# Reshaping an antibody against a receiver domain

The surface this antibody Fv covers spans helices, strands and loops, with greasy side chains lying among polar and charged ones. It belongs to a response regulator receiver domain-containing protein from Flavobacteriaceae.

Target sequence: MIHMKKMKIAIVDDNIVFRKLTKIAIEHSDSKDVEVLLFENGQEAFDYIKTYIEDKEQLPKVILLDLNMPVMDGWQFLEETLPINKSHSLNLVIYIVSSSNNDEDIERAKTLSDVKGYLVKPINITQINSLIAELQ

Starting binder: VH: EVQLVESGGGLVQPGRSLRLSCTTSGFDFSDFYMSWFRQAPGKGLEWVGFIRNIFDGYTAEYAAFVKGRFTISRDDSRSIAYLQMTSLKPEDTAVYYCSRNDLLFGADDYWGQGTLVTVSS VL: DILMTQTPLSLSVTPGQPASISCKSSQSEKWQFITPDPYWYLQKPGQSPQLLIYEESNLASGVPERFSGSGSGTDFTLKIRRVEAEDVGVYYCMQKYGTKSTFGQGTKVEIK

Every structure and binding outcome here is a computed prediction, with no laboratory measurement behind it. Numbering runs sequentially along each chain. Binder residues are marked VH or VL, and unmarked residues are the target's. Each mutant is built from and compared with the incumbent, the best design so far.

## Tryptophan in place of VH Phe55

Q: VH Phe55, in CDR-H2, rests against Asn15, Ile16 and Val17. Does tryptophan help or hurt predicted binding?

A: Neither, so the starting design stays. The larger ring keeps Asn15 and Ile16 but loses Val17, and its extra bulk apparently earns nothing.

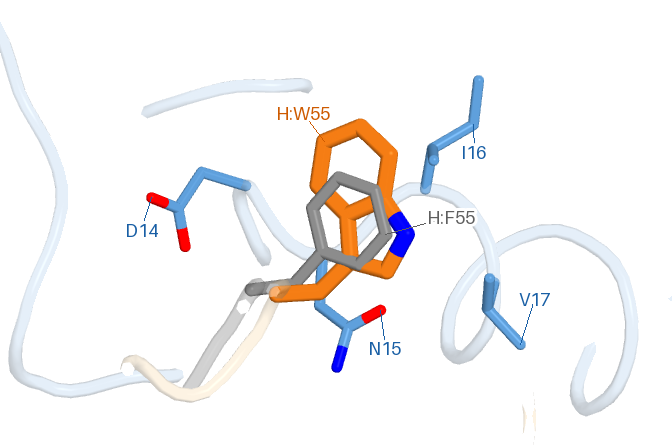
Tryptophan in place of VH Phe55 near Asn15, Ile16 and Val17, with the old side chain gray, the new orange and target residues blue. These views use one predicted model apiece and draw its polar contacts as dashes; some don't hold up in repeat predictions, and the text doesn't count them.

## Asparagine in place of VL Ile34, valine in place of VL Thr99

Q: VL Ile34 in CDR-L1 contacts Tyr95, Leu119 and Gln127. VL Thr99 in CDR-L3 touches Val120 and hydrogen-bonds to Asn101. Would you expect these mutations to loosen the binder's hold?

A: No, the modelled hold tightens, and this mutant becomes the incumbent. Asparagine only grazes the target, while valine keeps both neighbours without the hydrogen bond. Valine may suit greasy Val120, but neither mutation can be credited alone.

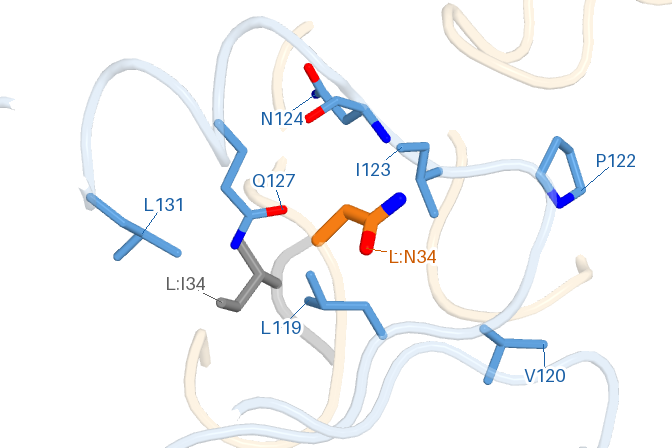
Asparagine in place of VL Ile34, near Leu119, Val120 and Gln127.

## Alanine in place of VH Phe50

Q: VH Phe50 in CDR-H2 leans on Pro122. What does alanine do to predicted affinity?

A: It leaves it about unchanged, and the incumbent stays. The Pro122 contact goes, as do CDR-H3 backbone bonds to Ile123 and Ile125. New contacts elsewhere, with Val17 and Val120, may compensate.

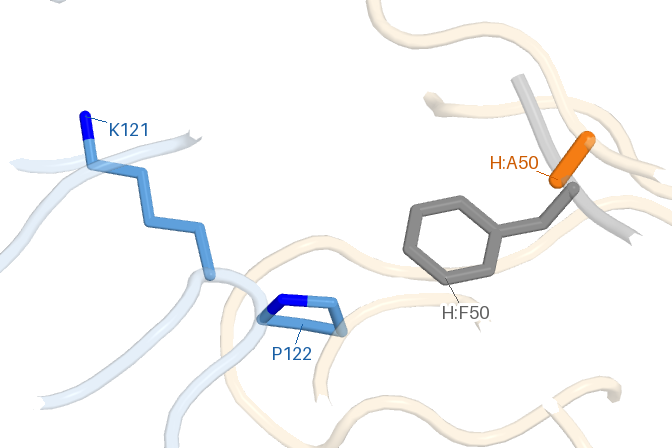
Alanine in place of VH Phe50, near Lys121 and Pro122.

## Leucine in place of VL Val99

Q: VL Val99 sits against Asn101 and Val120. How does binding shift, if at all, with leucine?

A: Predicted binding shifts sharply downward, so valine stays. Leucine touches the same residues, leaving the drop unexplained by contacts. Perhaps the site prefers the compact, beta-branched shape that valine and threonine share.

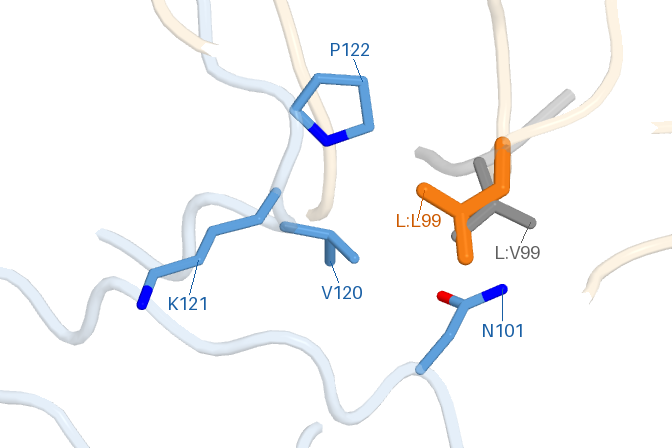
Leucine in place of VL Val99, near Asn101 and Val120.

## Glycine in place of VH Phe55

Q: VH Phe55 now touches Asn15 and Val17. How would you characterise binding with glycine there?

A: Predicted binding improves, and glycine is carried forward. It merely brushes Asp14 and Asn15, but VH Asn53 gains a hydrogen bond to Asn15. Removing the side chain may give the loop the room or flexibility to form it.

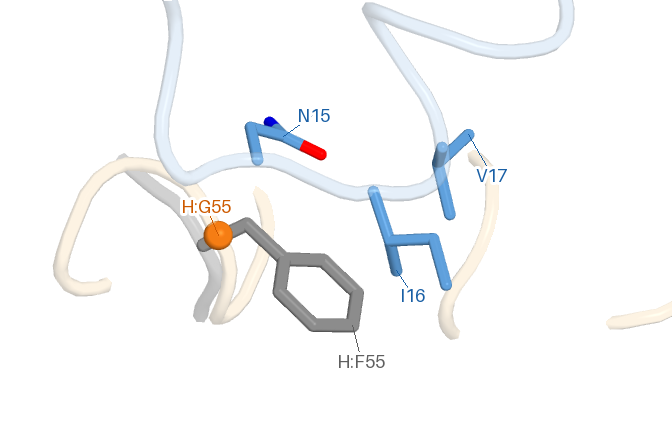
Glycine in place of VH Phe55, near Asn15, Ile16 and Val17.

## Glutamine in place of VL Lys96

Q: VL Lys96 in CDR-L3 has no lasting contact with the target. Does glutamine help or hurt predicted binding?

A: Neither, and lysine stays. Glutamine scarcely reaches Pro122, which suggests that this position and its charge matter little.

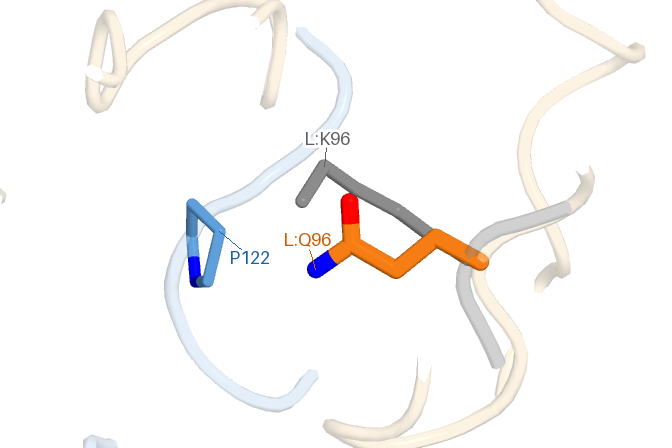
Glutamine in place of VL Lys96, near Pro122.

## Threonine in place of VH Gly106

Q: VH Gly106 in CDR-H3 skims Pro122 and Ile123. Would you expect threonine to loosen the hold?

A: Yes, the modelled hold loosens greatly, so glycine stays. Threonine presses against Pro122, Ile123 and Asn124, but VH Leu103 loses its backbone bond to Ile123, and contacts elsewhere with Lys121 and Ala109 go. A side chain here probably wedges the loop away from the target's backbone.

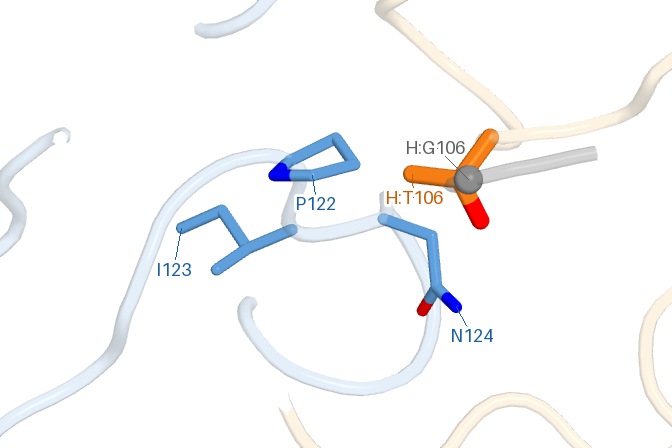
Threonine in place of VH Gly106, near Pro122, Ile123 and Asn124.

## Arginine in place of both VH Tyr33 and VL Gly98

Q: VH Tyr33 in CDR-H1 covers Lys121 and Pro122, while VL Gly98 in CDR-L3 grazes Val120. What do the arginines do to predicted affinity?

A: They lower it greatly and are dropped. VL Arg98 gains hydrogen bonds to Asn101 and a salt bridge to Asp103. However, VH Arg33 loses Lys121, and CDR-H3 loses backbone bonds to Ile123 and Ile125. Those losses seem to outweigh the gains, though either mutation could be responsible.

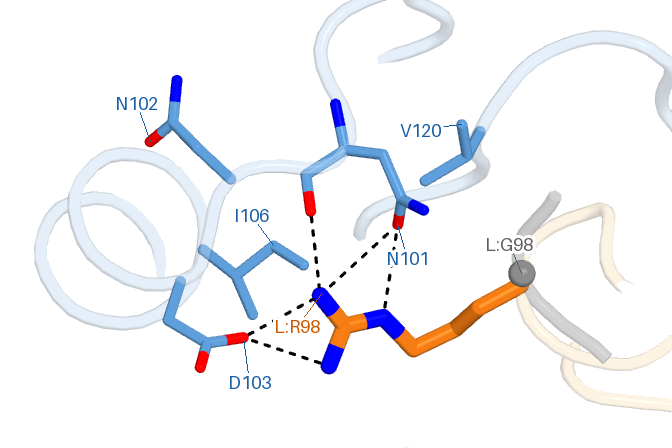
Arginine in place of VL Gly98, near Asn101, Asp103 and Val120.

## Asparagine in place of VH Gly55

Q: VH Gly55 lightly touches Asp14 and Asn15. Can you tell how binding shifts, if at all, with asparagine?

A: It shifts downward in the prediction, so glycine remains. Asparagine contacts Asn15, but VH Asn53 loses its hydrogen bond there. That bond is also absent with phenylalanine and tryptophan, suggesting that side chains here interfere with it.

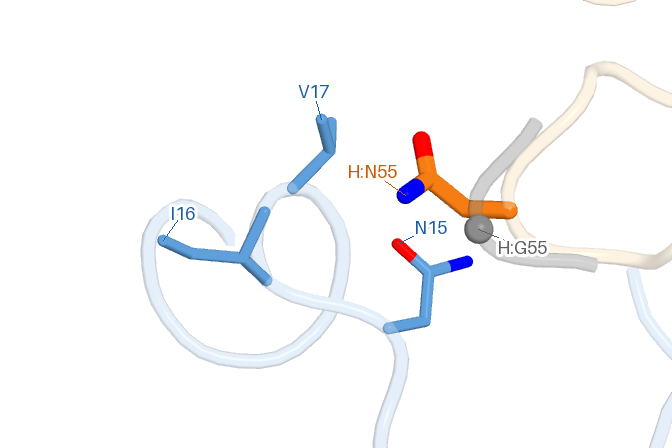
Asparagine in place of VH Gly55, near Asn15, Ile16 and Val17.

## Tryptophan in place of VH Phe50, asparagine in place of VL Gln32

Q: VH Phe50 meets Pro122, and VL Gln32 in CDR-L1 meets Lys116. How would you characterise this mutant's binding?

A: Predicted binding is severely impaired, and the incumbent stands. Tryptophan keeps Pro122, asparagine loses touch with the target, and VL Glu55 loses a hydrogen bond to the Ile125 backbone. Crowding by the larger ring is plausible, but the two effects cannot be separated.

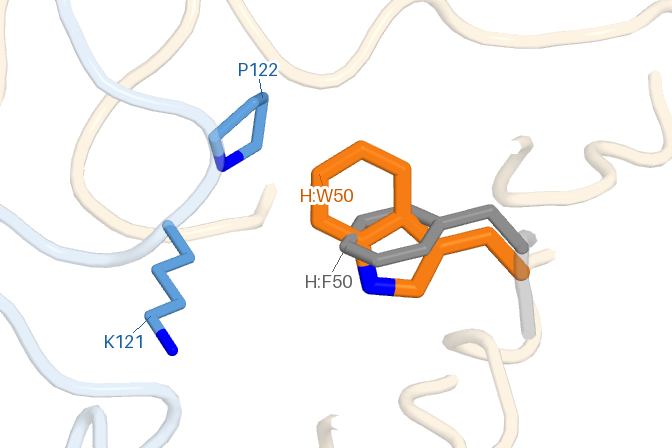
Tryptophan in place of VH Phe50, near Lys121 and Pro122.

## Leucine in place of VH Asn101, phenylalanine in place of VH Leu103

Q: In CDR-H3, VH Asn101 hardly reaches Pro122, while VH Leu103 touches Phe18 and pairs backbones with Ile123. Do these mutations help or hurt predicted binding?

A: They help, and both join the incumbent. Leucine settles against Pro122, and phenylalanine spans Val17, Phe18 and Pro122 with the backbone bond intact. VL Asp37 also gains a hydrogen bond to Gln127. Fuller burial of the hydrophobic patch is a likely reason.

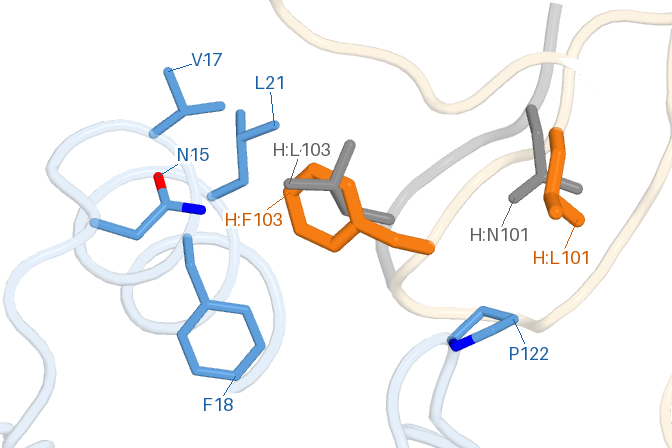
Leucine in place of VH Asn101 and phenylalanine in place of VH Leu103, near Val17, Phe18 and Pro122.

## Asparagine in place of VL Trp31, proline in place of VL Gln32

Q: In CDR-L1, VL Trp31 lies across Ala109, Lys110, Gly117 and Tyr118, and VL Gln32 touches Gly117. Would you expect these mutations to loosen the hold?

A: No, the modelled hold is about unchanged, and the incumbent stays. Asparagine just brushes Lys110, and proline makes no lasting contact. VL Phe33 picks up Gly117, so this loop may be adaptable.

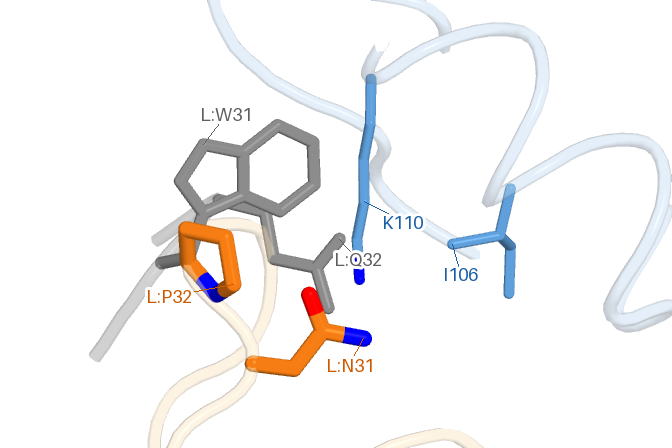
Asparagine in place of VL Trp31 and proline in place of VL Gln32, near Ile106 and Lys110, with the old binder overlaid on the new pose.

## Leucine in place of VH Phe103

Q: VH Phe103 contacts Val17, Phe18 and Pro122 and pairs backbones with Ile123. What does restoring leucine do to predicted affinity?

A: It leaves it much the same, so phenylalanine stays. Leucine loses the packing but keeps the backbone bond. This suggests that VH Leu101 supplies most of the pair's earlier gain.

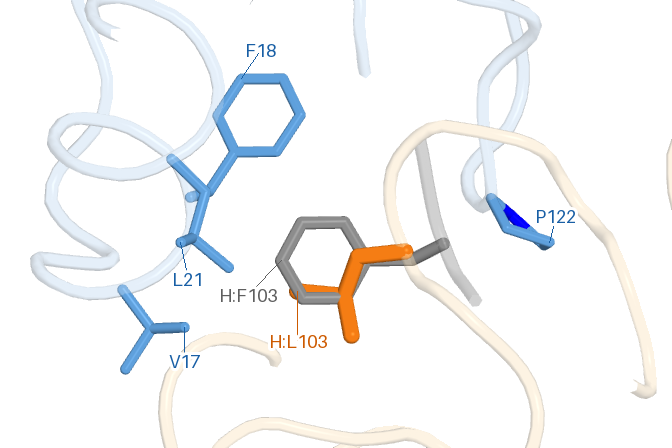
Leucine in place of VH Phe103, near Val17, Phe18 and Pro122.

## Methionine in place of VH Asp56, glutamate in place of VL Asn34

Q: VH Asp56 in CDR-H2 forms a salt bridge with Lys121, hydrogen-bonds to Asn15 and touches Ser99, but sits near like-charged Asp13. VL Asn34 grazes Tyr118 and Leu119. How does binding shift, if at all, in this mutant?

A: Predicted binding shifts far downward, and neither mutation is kept. Methionine touches Asn15 and Lys121 without the polar bonds, while glutamate only skims Tyr118. Losing those bonds probably costs more than relieving the repulsion saves, though glutamate may share the blame.

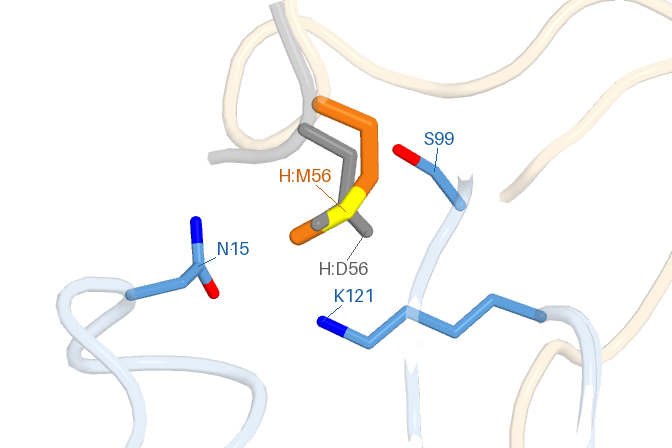
Methionine in place of VH Asp56, near Asn15, Ser99 and Lys121.

## Lysine in place of VL Phe33, phenylalanine in place of VL Thr35

Q: In CDR-L1, VL Phe33 nestles among Tyr95, Leu119, Gln127 and Leu131, and VL Thr35 hydrogen-bonds to Gln127. How would you characterise binding after both mutations?

A: Predicted binding is essentially unchanged, and the incumbent remains. Lysine makes only glancing contact, while the new phenylalanine rests on Gln127 and bonds to it through its own backbone. Gains and losses may cancel, or both may be small.

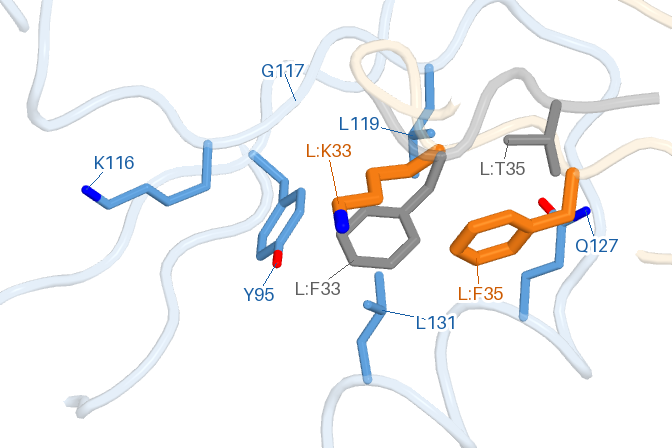
Lysine in place of VL Phe33 and phenylalanine in place of VL Thr35, near Tyr95, Leu119 and Gln127.

## Asparagine in place of VL Phe33

Q: VL Phe33 still contacts Tyr95, Leu119, Gln127 and Leu131. Does asparagine help or hurt predicted binding?

A: Neither, so phenylalanine stays. Asparagine only brushes Tyr118 and Val120, and VL Asp37 loses its bond to Gln127. With lysine also tolerated, the ring appears dispensable despite its contacts.

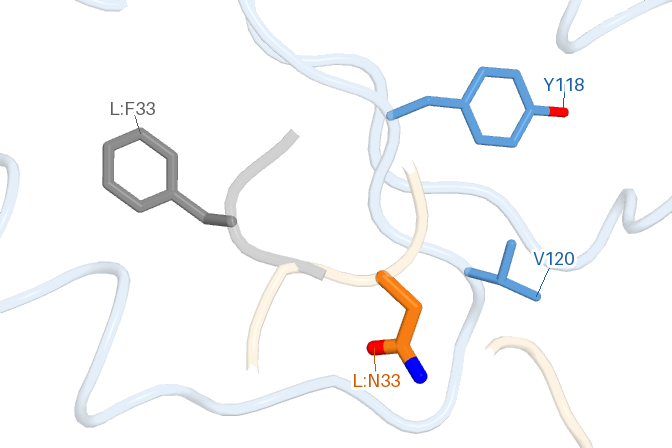
Asparagine in place of VL Phe33, near Tyr118 and Val120, with the old binder overlaid on the new pose.

## What this target wants from a binder

The best design carries VH Gly55, VH Leu101, VH Phe103, VL Asn34 and VL Val99. It is predicted to bind far better than the start, and its interface is modelled with confidence.

Final binder: VH: EVQLVESGGGLVQPGRSLRLSCTTSGFDFSDFYMSWFRQAPGKGLEWVGFIRNIGDGYTAEYAAFVKGRFTISRDDSRSIAYLQMTSLKPEDTAVYYCSRLDFLFGADDYWGQGTLVTVSS VL: DILMTQTPLSLSVTPGQPASISCKSSQSEKWQFNTPDPYWYLQKPGQSPQLLIYEESNLASGVPERFSGSGSGTDFTLKIRRVEAEDVGVYYCMQKYGVKSTFGQGTKVEIK

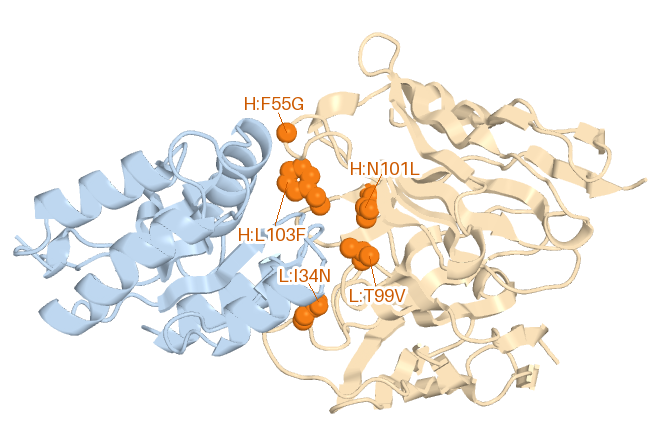
The final complex, with the target pale blue, the binder pale orange and the side chains that differ from the start as orange spheres.

The predictions favor a hydrophobic CDR-H3 whose backbone pairs with Ile123 and Ile125. VH Leu101 covers Pro122, VH position 103 accepts leucine or phenylalanine, and VH Leu104 meets Phe18, Leu21 and Thr22. Around that core, they favor glycine at VH positions 55 and 106 and a compact valine at VL position 99. They also support keeping VH Asp56 and VH Tyr33 against Lys121, although that evidence comes from paired mutations.

The predictions argue against filling those glycine sites, using leucine at VL position 99 and, less certainly, enlarging VH Phe50 or VL Gly98. The aromatic rings of CDR-L1 appear replaceable, so on this surface, touching more of the target is a poor guide to predicted binding.